Our target is a bacterial DUF3224 domain-containing protein.

Target sequence: MKNHQLTAQGTFEVKLTPEGEDKVGGIIFGKYSVEKKFRGDLEAASTVDMLSATSDDGSGAYVAIERVNGTLHGRSGSFVLMHNGTRTKTSQQLTITAVPGCGAGELVGLEGTMTINIVEGEHFYDFEYSLPK

Starting binder: SPPRRFTRESLELFKRAARRRIKSRYLAEEFISWAEEFYRRFPGGSVDRAIDAVYAAAMAFGPLSPEERRALEEALEEVRR

Folding the sequences together gives this model.
């Protein structure tokens, strides 16, 4: 049956570091490290390993694995998020979900989906999640 | 023609274009910081690579409004020319 869902909200800061690129045909392949600091209901730091592919017209995609360590509504532990983002000239999509089986500490069994938004240049997150009973 | 290099002049052009075109100062400075990091880490890198770094940041950090996306794209186009 459906688990009880909780919502964690707050802001985050990011620092992106390019690690390398390759270009094959008209496609640019990028590799990046990202560091994040989360504030609010999630008080945590994370590291992100990110790969991208971008065509000449700016359409493209990225995937990432993000390792999060800190506290979520006061529960200490760690978890992993996976990112899938795509962009075309007229659309964009991003999903960020908890990787199954990667919760640790007080966050064992964590499931969830994060959305992110920018409001007046500030980064916000909403993390809808559940823990096993 | 050969790939254009992302020079200090390219970086300064982008900084002025971003500050002029992107209404949010915080967002403009964040994109500038990504371009600065690229310049520092990849001396001799191409304009195309710098643009990809800025797009990667934009994709990873949140959806931009259509207006913000257009402003960023126009700022990047000033550098590409």
């Amino acid at each position: 049956m459906k688990n009880h869902q909780l919502t964690a909200q707050g802001t985050f800061e990011v620092k992106l570091t390019p690690e390398g690129e390759d270009k094959v045909g008209g496609i640019i392949f990028g590799k990046y490290s990202v560091e994040k600091k989360f504030r609010g209901d999630l008080e945590a730091a994370s590291t992100v390993d990110m790969l991208s592919a971008t065509s000449d017209d700016g359409s493209g995609a990225y995937v990432a694995i993000e390792r999060v360590n800190g506290t979520l509504h006061g529960r200490s532990g760690s978890f992993v998020l996976m990112h899938n983002g795509t962009r075309t000239k007229t659309s964009q999509q991003l999903t960020i979900t908890a990787v199954p089986g990667c919760g640790a500490g007080e966050l064992v069994g964590l499931e969830g989906t994060m959305t992110i938004n920018i409001v007046e240049g500030e980064h916000f997150y909403d993390f809808e999640y559940s823990l096993p009973k | 023609s050969p790939p254009r290099r992302f020079t200090r002049e390219s970086l300064e052009l982008f900084k002025r274009a971003a500050r002029r075109r992107i209404k949010s100062r915080y967002l403009a400075e964040e994109f500038i910081s990504w371009a600065e990091e690229f310049y520092r880490r990849f001396p001799g890198g191409s304009v195309d690579r710098a643009i990809d770094a800025v797009y990667a940041a934009a994709m990873a950090f949140g959806p931009l409004s259509p207006e913000e996306r257009r402003a960023l794209e126009e700022a990047l186009e000033e550098v590409r020319r």

All the structures and binding effects that follow are predicted by computation; none has been measured.

## Round 1: F42Y

We begin with F42Y, which underperforms the starting design in silico. F42 sits in a binder loop, resting against the target's P18 and E19. Tyrosine adds only a hydroxyl, yet the variant cannot be placed reliably on the target, so we have no new contacts to explain why. The start remains our working design.

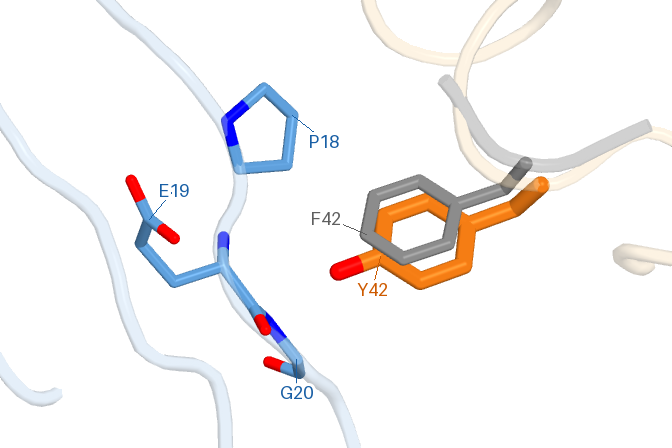
F42Y beside target P18, E19 and G20, with the old side chain in gray, the new one in orange and target residues in blue. Throughout, dashed lines are the polar contacts of just the one model drawn; the text goes by what most predictions agree on, which may be fewer bonds.

## Round 2: E30Y+F38L

Next comes E30Y+F38L, in the binder's second helix, and it also underperforms. E30 normally hydrogen-bonds to target H123, while F38 leans on target P18. With both replaced, the binding mode becomes uncertain, and we cannot say which mutation is responsible.

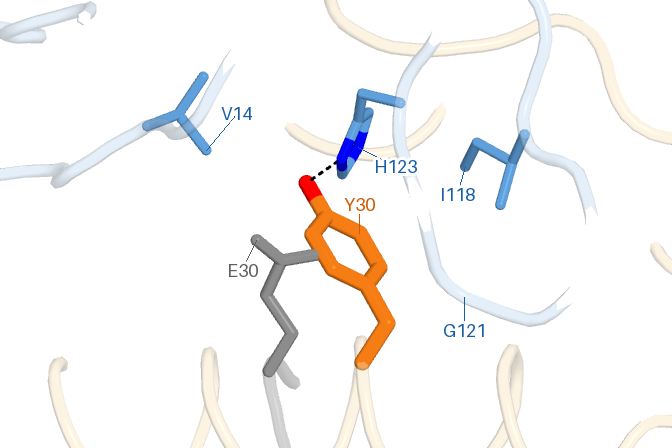
E30Y with target V14, I118, G121 and H123.

## Round 3: D52K

Reversing a charge in the third helix with D52K makes little predicted difference. The aspartate touches target I28 and hydrogen-bonds to Y32 and T54. Lysine gives up those bonds but reaches the target's G26 backbone and forms a salt bridge with its D56, while binder F38 slips off target P18. The exchanges seem to cancel, and we keep D52.

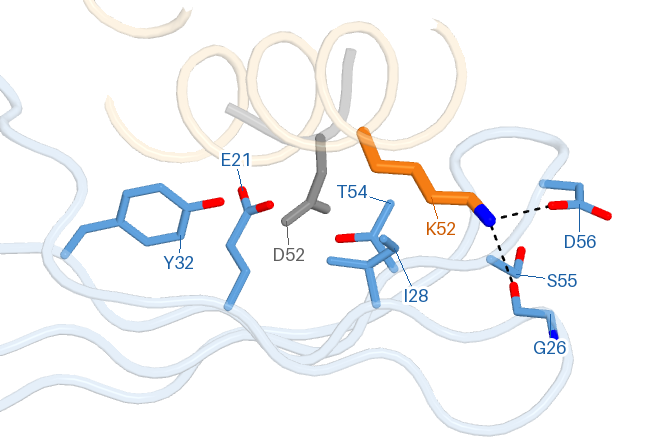
D52K among target G26, I28, Y32, T54 and D56.

## Round 4: Y55F

Y55F, a turn along the same helix, performs on a par with the working design. Either ring lies against target R87, which suggests that the hydroxyl contributes little. Y55 stays.

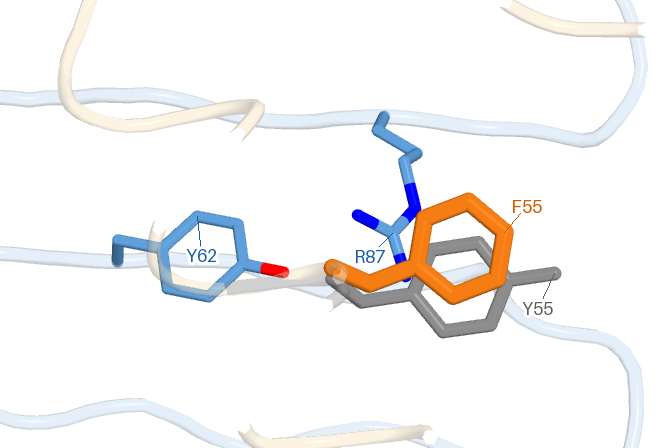
Y55F next to target Y62 and R87.

## Round 5: Y26F

The same substitution in the second helix, Y26F, underperforms in silico. Y26 meets the target loop at G121 and E122, whereas the phenylalanine variant has no dependable placement. Perhaps this position needs a polar tip, though we have no contacts to confirm that.

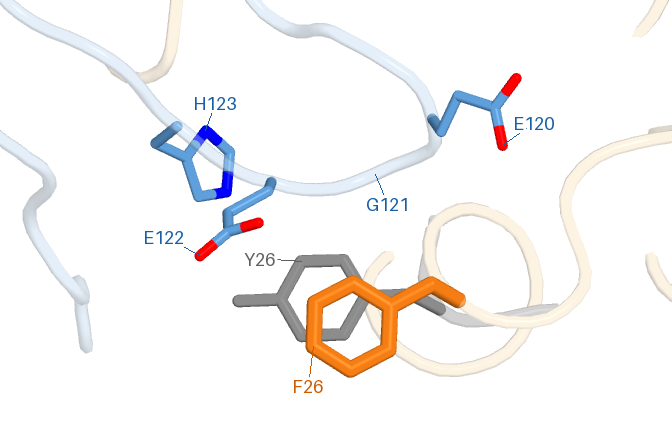
Y26F near target E120, G121, E122 and H123.

## Round 6: Y26K

With Y26K, the binder outperforms the working design. Lysine keeps the contact with target G121 and loses the one with E122, so the contacts alone do not explain the gain. A positive charge may suit a loop carrying the target's acidic E120 and E122, although no salt bridge appears. We carry Y26K forward.

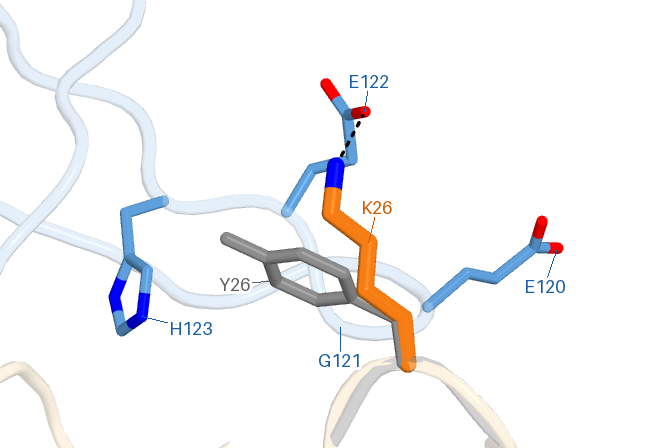
Y26K beside the target stretch from E120 to H123.

## Round 7: E30S+A57I

Adding E30S+A57I gives a variant that underperforms our new working design. In the third helix, isoleucine touches target L16 just as alanine does. Serine, however, loses the glutamate's hold on target H123 and finds no lasting partner. Its short reach is a plausible cause, but the mutations are not tested apart.

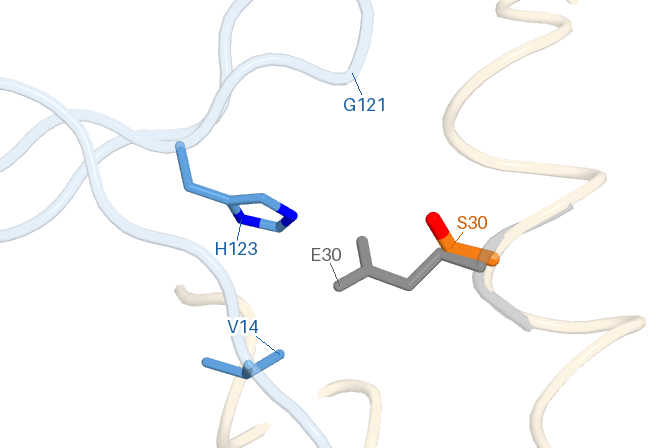
E30S with target V14, G121 and H123.

## Round 8: E30L

E30L, on its own, underperforms as well. Leucine only grazes target H123, and its side chain cannot form the glutamate's hydrogen bond. Binder L27 picks up a contact with target G121, evidently without making up the difference. This is cleaner evidence that the polar link to the histidine matters.

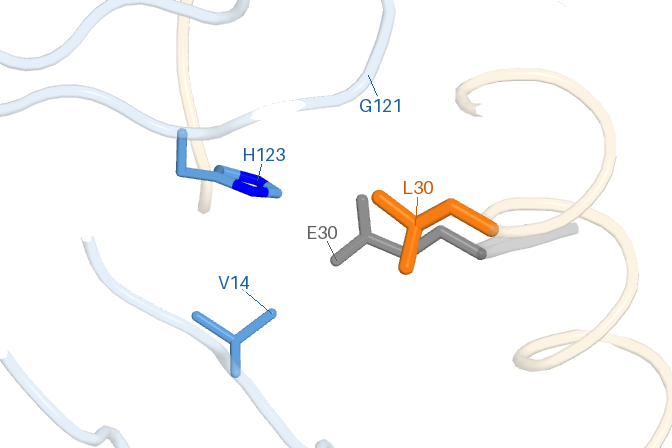
E30L near target H123, V14 and G121.

## Round 9: K26M+F61W

Now take K26M+F61W, which underperforms by a wide margin. K26 borders target G121. F61, at the end of the third helix, nestles among the target's V14, L16, V34 and H123, and its backbone hydrogen-bonds to that histidine. The variant has no convincing docked arrangement. Tryptophan may be too large for this site, but losing the lysine's charge could also contribute.

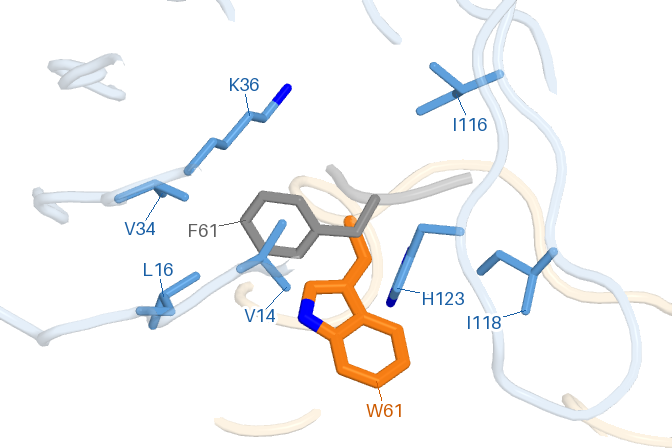
F61W among target V14, L16, V34, I118 and H123.

## Round 10: W34R+A60L

W34R+A60L underperforms in silico. In the second helix, arginine replaces the tryptophan's packing against target V14 with a hydrogen bond to its backbone. In the third, leucine keeps the alanine's partners, target M50 and Y62, and reaches the target's L16 and V34 too. Meanwhile, binder E30 lets go of target H123. The new side chains may shift the binder, so that local gains come at a cost elsewhere.

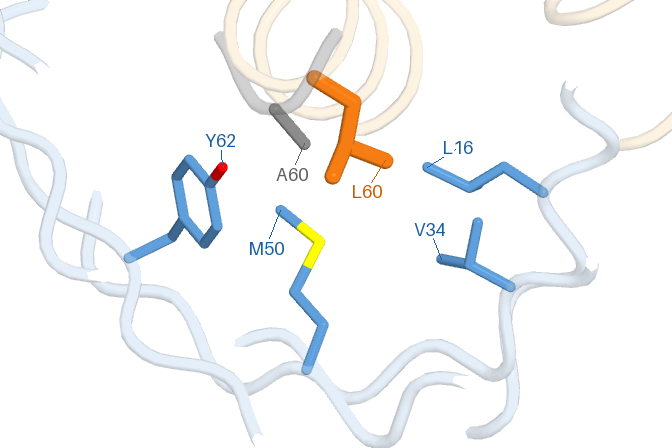
A60L among target L16, V34, M50 and Y62.

## Round 11: F61D

Putting an acid in place of a ring, F61D, underperforms the working design. Aspartate touches target I118 and hydrogen-bonds to H123, but abandons the target's V14, L16 and V34. A small, charged side chain is probably a poor cover for that greasy patch.

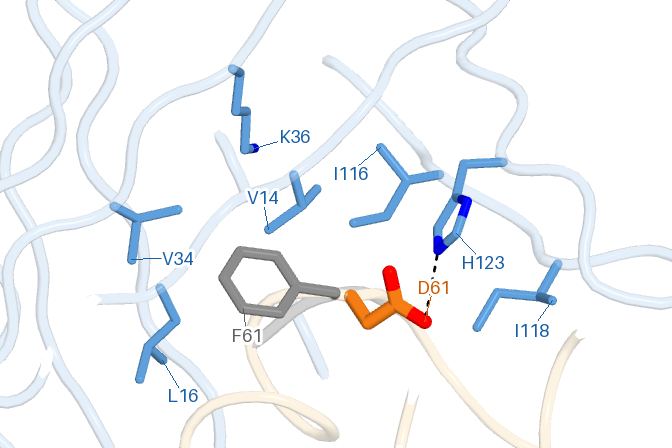
F61D with target V14, L16, V34, I118 and H123.

## Round 12: E30Q+R69L

The pair E30Q+R69L also underperforms. Glutamine still hydrogen-bonds to target H123 and adds a bond to the G121 backbone. In the fourth helix, leucine stays against target R87 and removes a meeting of positive charges, while binder E73 gains a salt bridge to that arginine. But R69's bond to the target's T88 backbone disappears, and binder F38 and F42 lose target P18 and E19, respectively. Those losses may outweigh the gains, though neither mutation can be singled out.

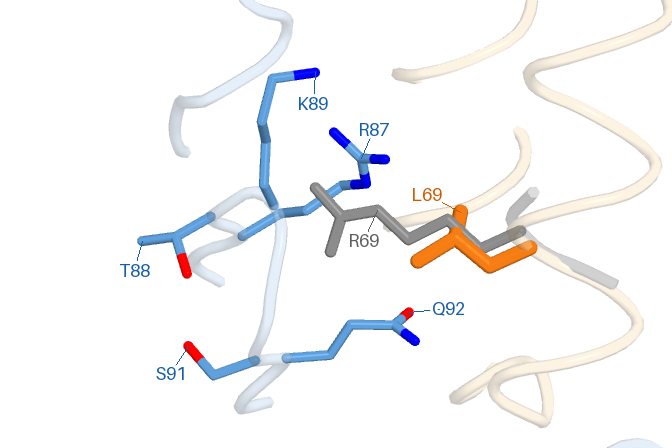
R69L beside target R87, T88 and K89.

## Round 13: F61Y

F61Y adds just a hydroxyl, and it underperforms. Of the phenylalanine's partners on the target, tyrosine retains only V14, and binder E30 loses its hydrogen bond to target H123. Taken with the aspartate result, this suggests that the site favors a fully nonpolar side chain.

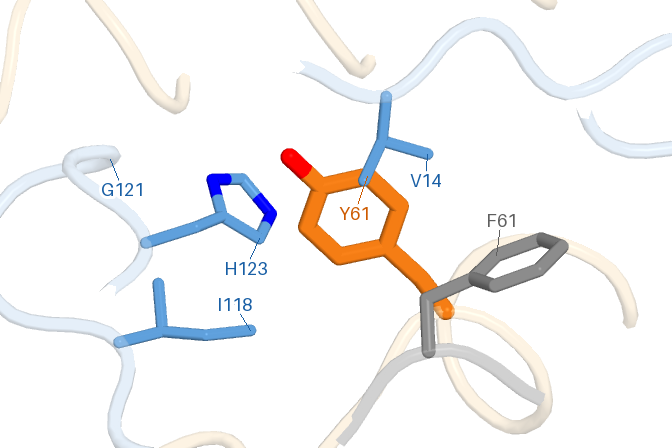
F61Y, with the old binder overlaid on the new pose, near target V14, I118, G121 and H123.

## Round 14: F42I

Back in the binder loop, F42I leaves predicted performance essentially unchanged. Isoleucine holds on to target P18 but no longer reaches E19. A nonpolar contact with the proline may be enough here. We retain F42.

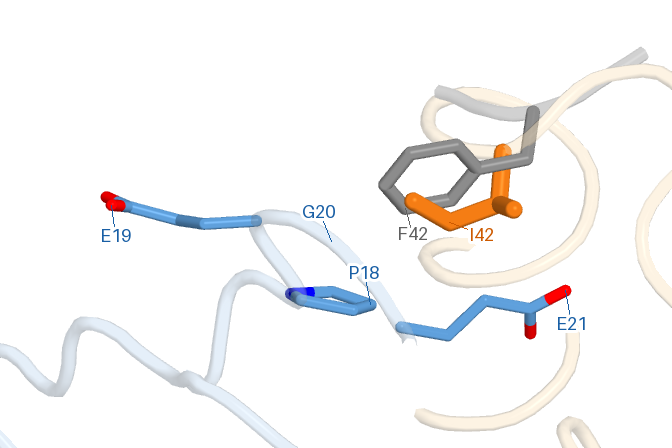
F42I along target P18, E19, G20 and E21.

## Round 15: Y55W+M59Y

Y55W+M59Y, both in the third helix, comes out level with the working design. Tryptophan keeps target R87 but drops G58. Tyrosine preserves the methionine's contacts with target Y62 and R87, extends to M50 and A61, and hydrogen-bonds to R87 and the G60 backbone. The richer contacts bring no clear benefit, and neither mutation is kept.

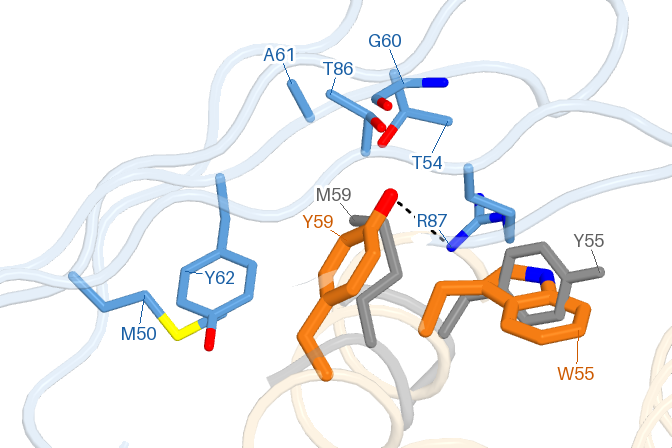
Y55W+M59Y with target M50, G60, A61, Y62 and R87.

## Round 16: R49K+M59W

Elsewhere on that helix, R49K+M59W neither outperforms nor underperforms appreciably. Where arginine rests on target E21, lysine merely brushes E21 and I28. Tryptophan adds target G85 and T86 to the methionine's partners, while binder F38 and F42 each give up some contact. Position 59 appears to tolerate large rings, but our working design stays as it is.

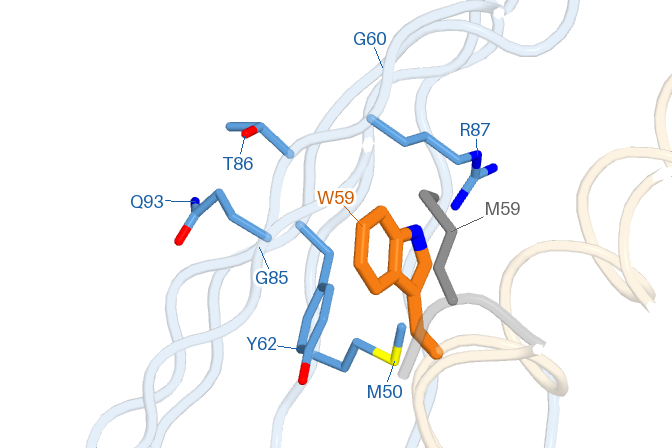
M59W beside target Y62, G85, T86 and R87.

## Round 17: W34V+E73D

W34V+E73D outperforms the working design by a wide margin in silico. Valine sits against target L16 instead of the tryptophan's partner, V14. In the fourth helix, E73 has no consistent partner, whereas aspartate forms a salt bridge with target R87.

The second helix changes its contacts too. Binder K26 leaves target G121 for a salt bridge with E13, and binder S33 hydrogen-bonds to target K15, although binder E30 now sits near the like-charged E13. The smaller valine may let the helix settle differently while aspartate secures another part of the interface. We cannot divide the credit, and both mutations go forward.

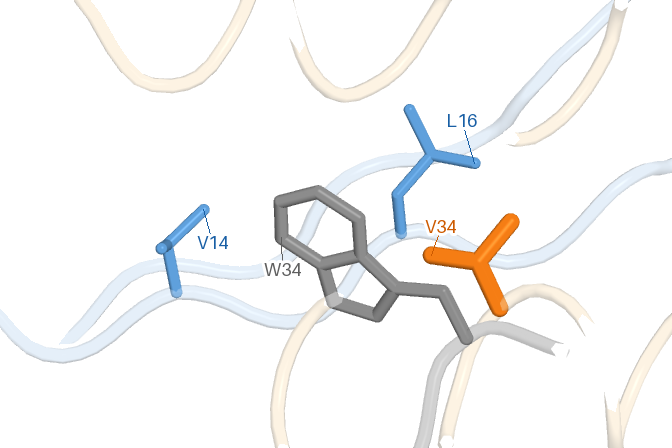
W34V with target V14 and L16.

## Round 18: G62M

G62M, in the loop after the third helix, underperforms this updated design. Glycine only skims target I116 and I118, while methionine reaches G85, Q92 and L94. Along with that, binder F61 loses its backbone bond to target H123, A57 parts from target L16, and R69 from target K89. The loop may need glycine's small size or flexibility to keep its neighbors seated.

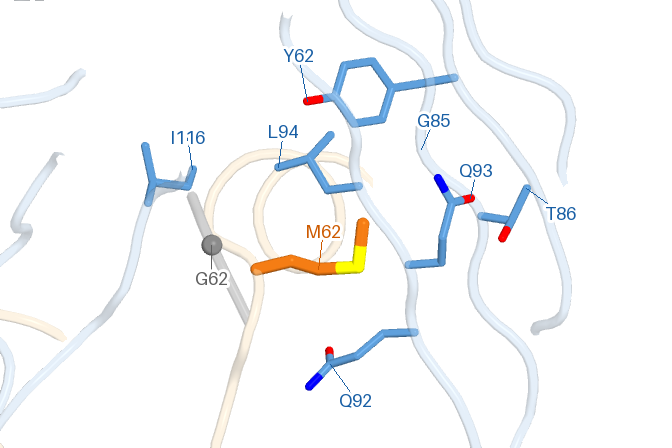
G62M among target G85, Q92, L94 and I116.

## The best design and what the target favors

The highest-ranked variant carries Y26K+W34V+E73D and far outperforms the start in silico.

Final binder: SPPRRFTRESLELFKRAARRRIKSRKLAEEFISVAEEFYRRFPGGSVDRAIDAVYAAAMAFGPLSPEERRALDEALEEVRR

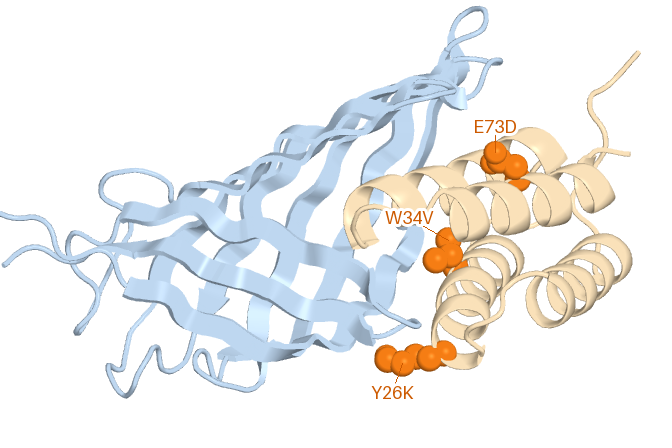
The final complex, with the target in pale blue, the binder in pale orange and the Y26K+W34V+E73D side chains as orange spheres.

So what does this target want? The predictions favor a nonpolar center that fits closely: binder F61 against target V14, L16 and H123, with the compact V34 and A57 on target L16 and A60 on target M50. Binder F38 and F42 cover target P18, and isoleucine also serves at 42. Positions 55 and 59 lie against target R87 and accept several bulky side chains without clear gain.

Around that center, the predictions favor well-placed polar groups: lysine at 26 near target E13, glutamate at 30 bonding to target H123, and arginine at 69 reaching the target backbone around T88. Aspartate at 73 pairs with target R87, though its benefit is seen only together with valine at 34.

They disfavor polar replacements at 61, leucine at 30, phenylalanine at 26, tyrosine at 42 and methionine at 62. And when a larger side chain gains contacts, check what the rest of the binder gives up, especially its hydrogen bonds to target H123.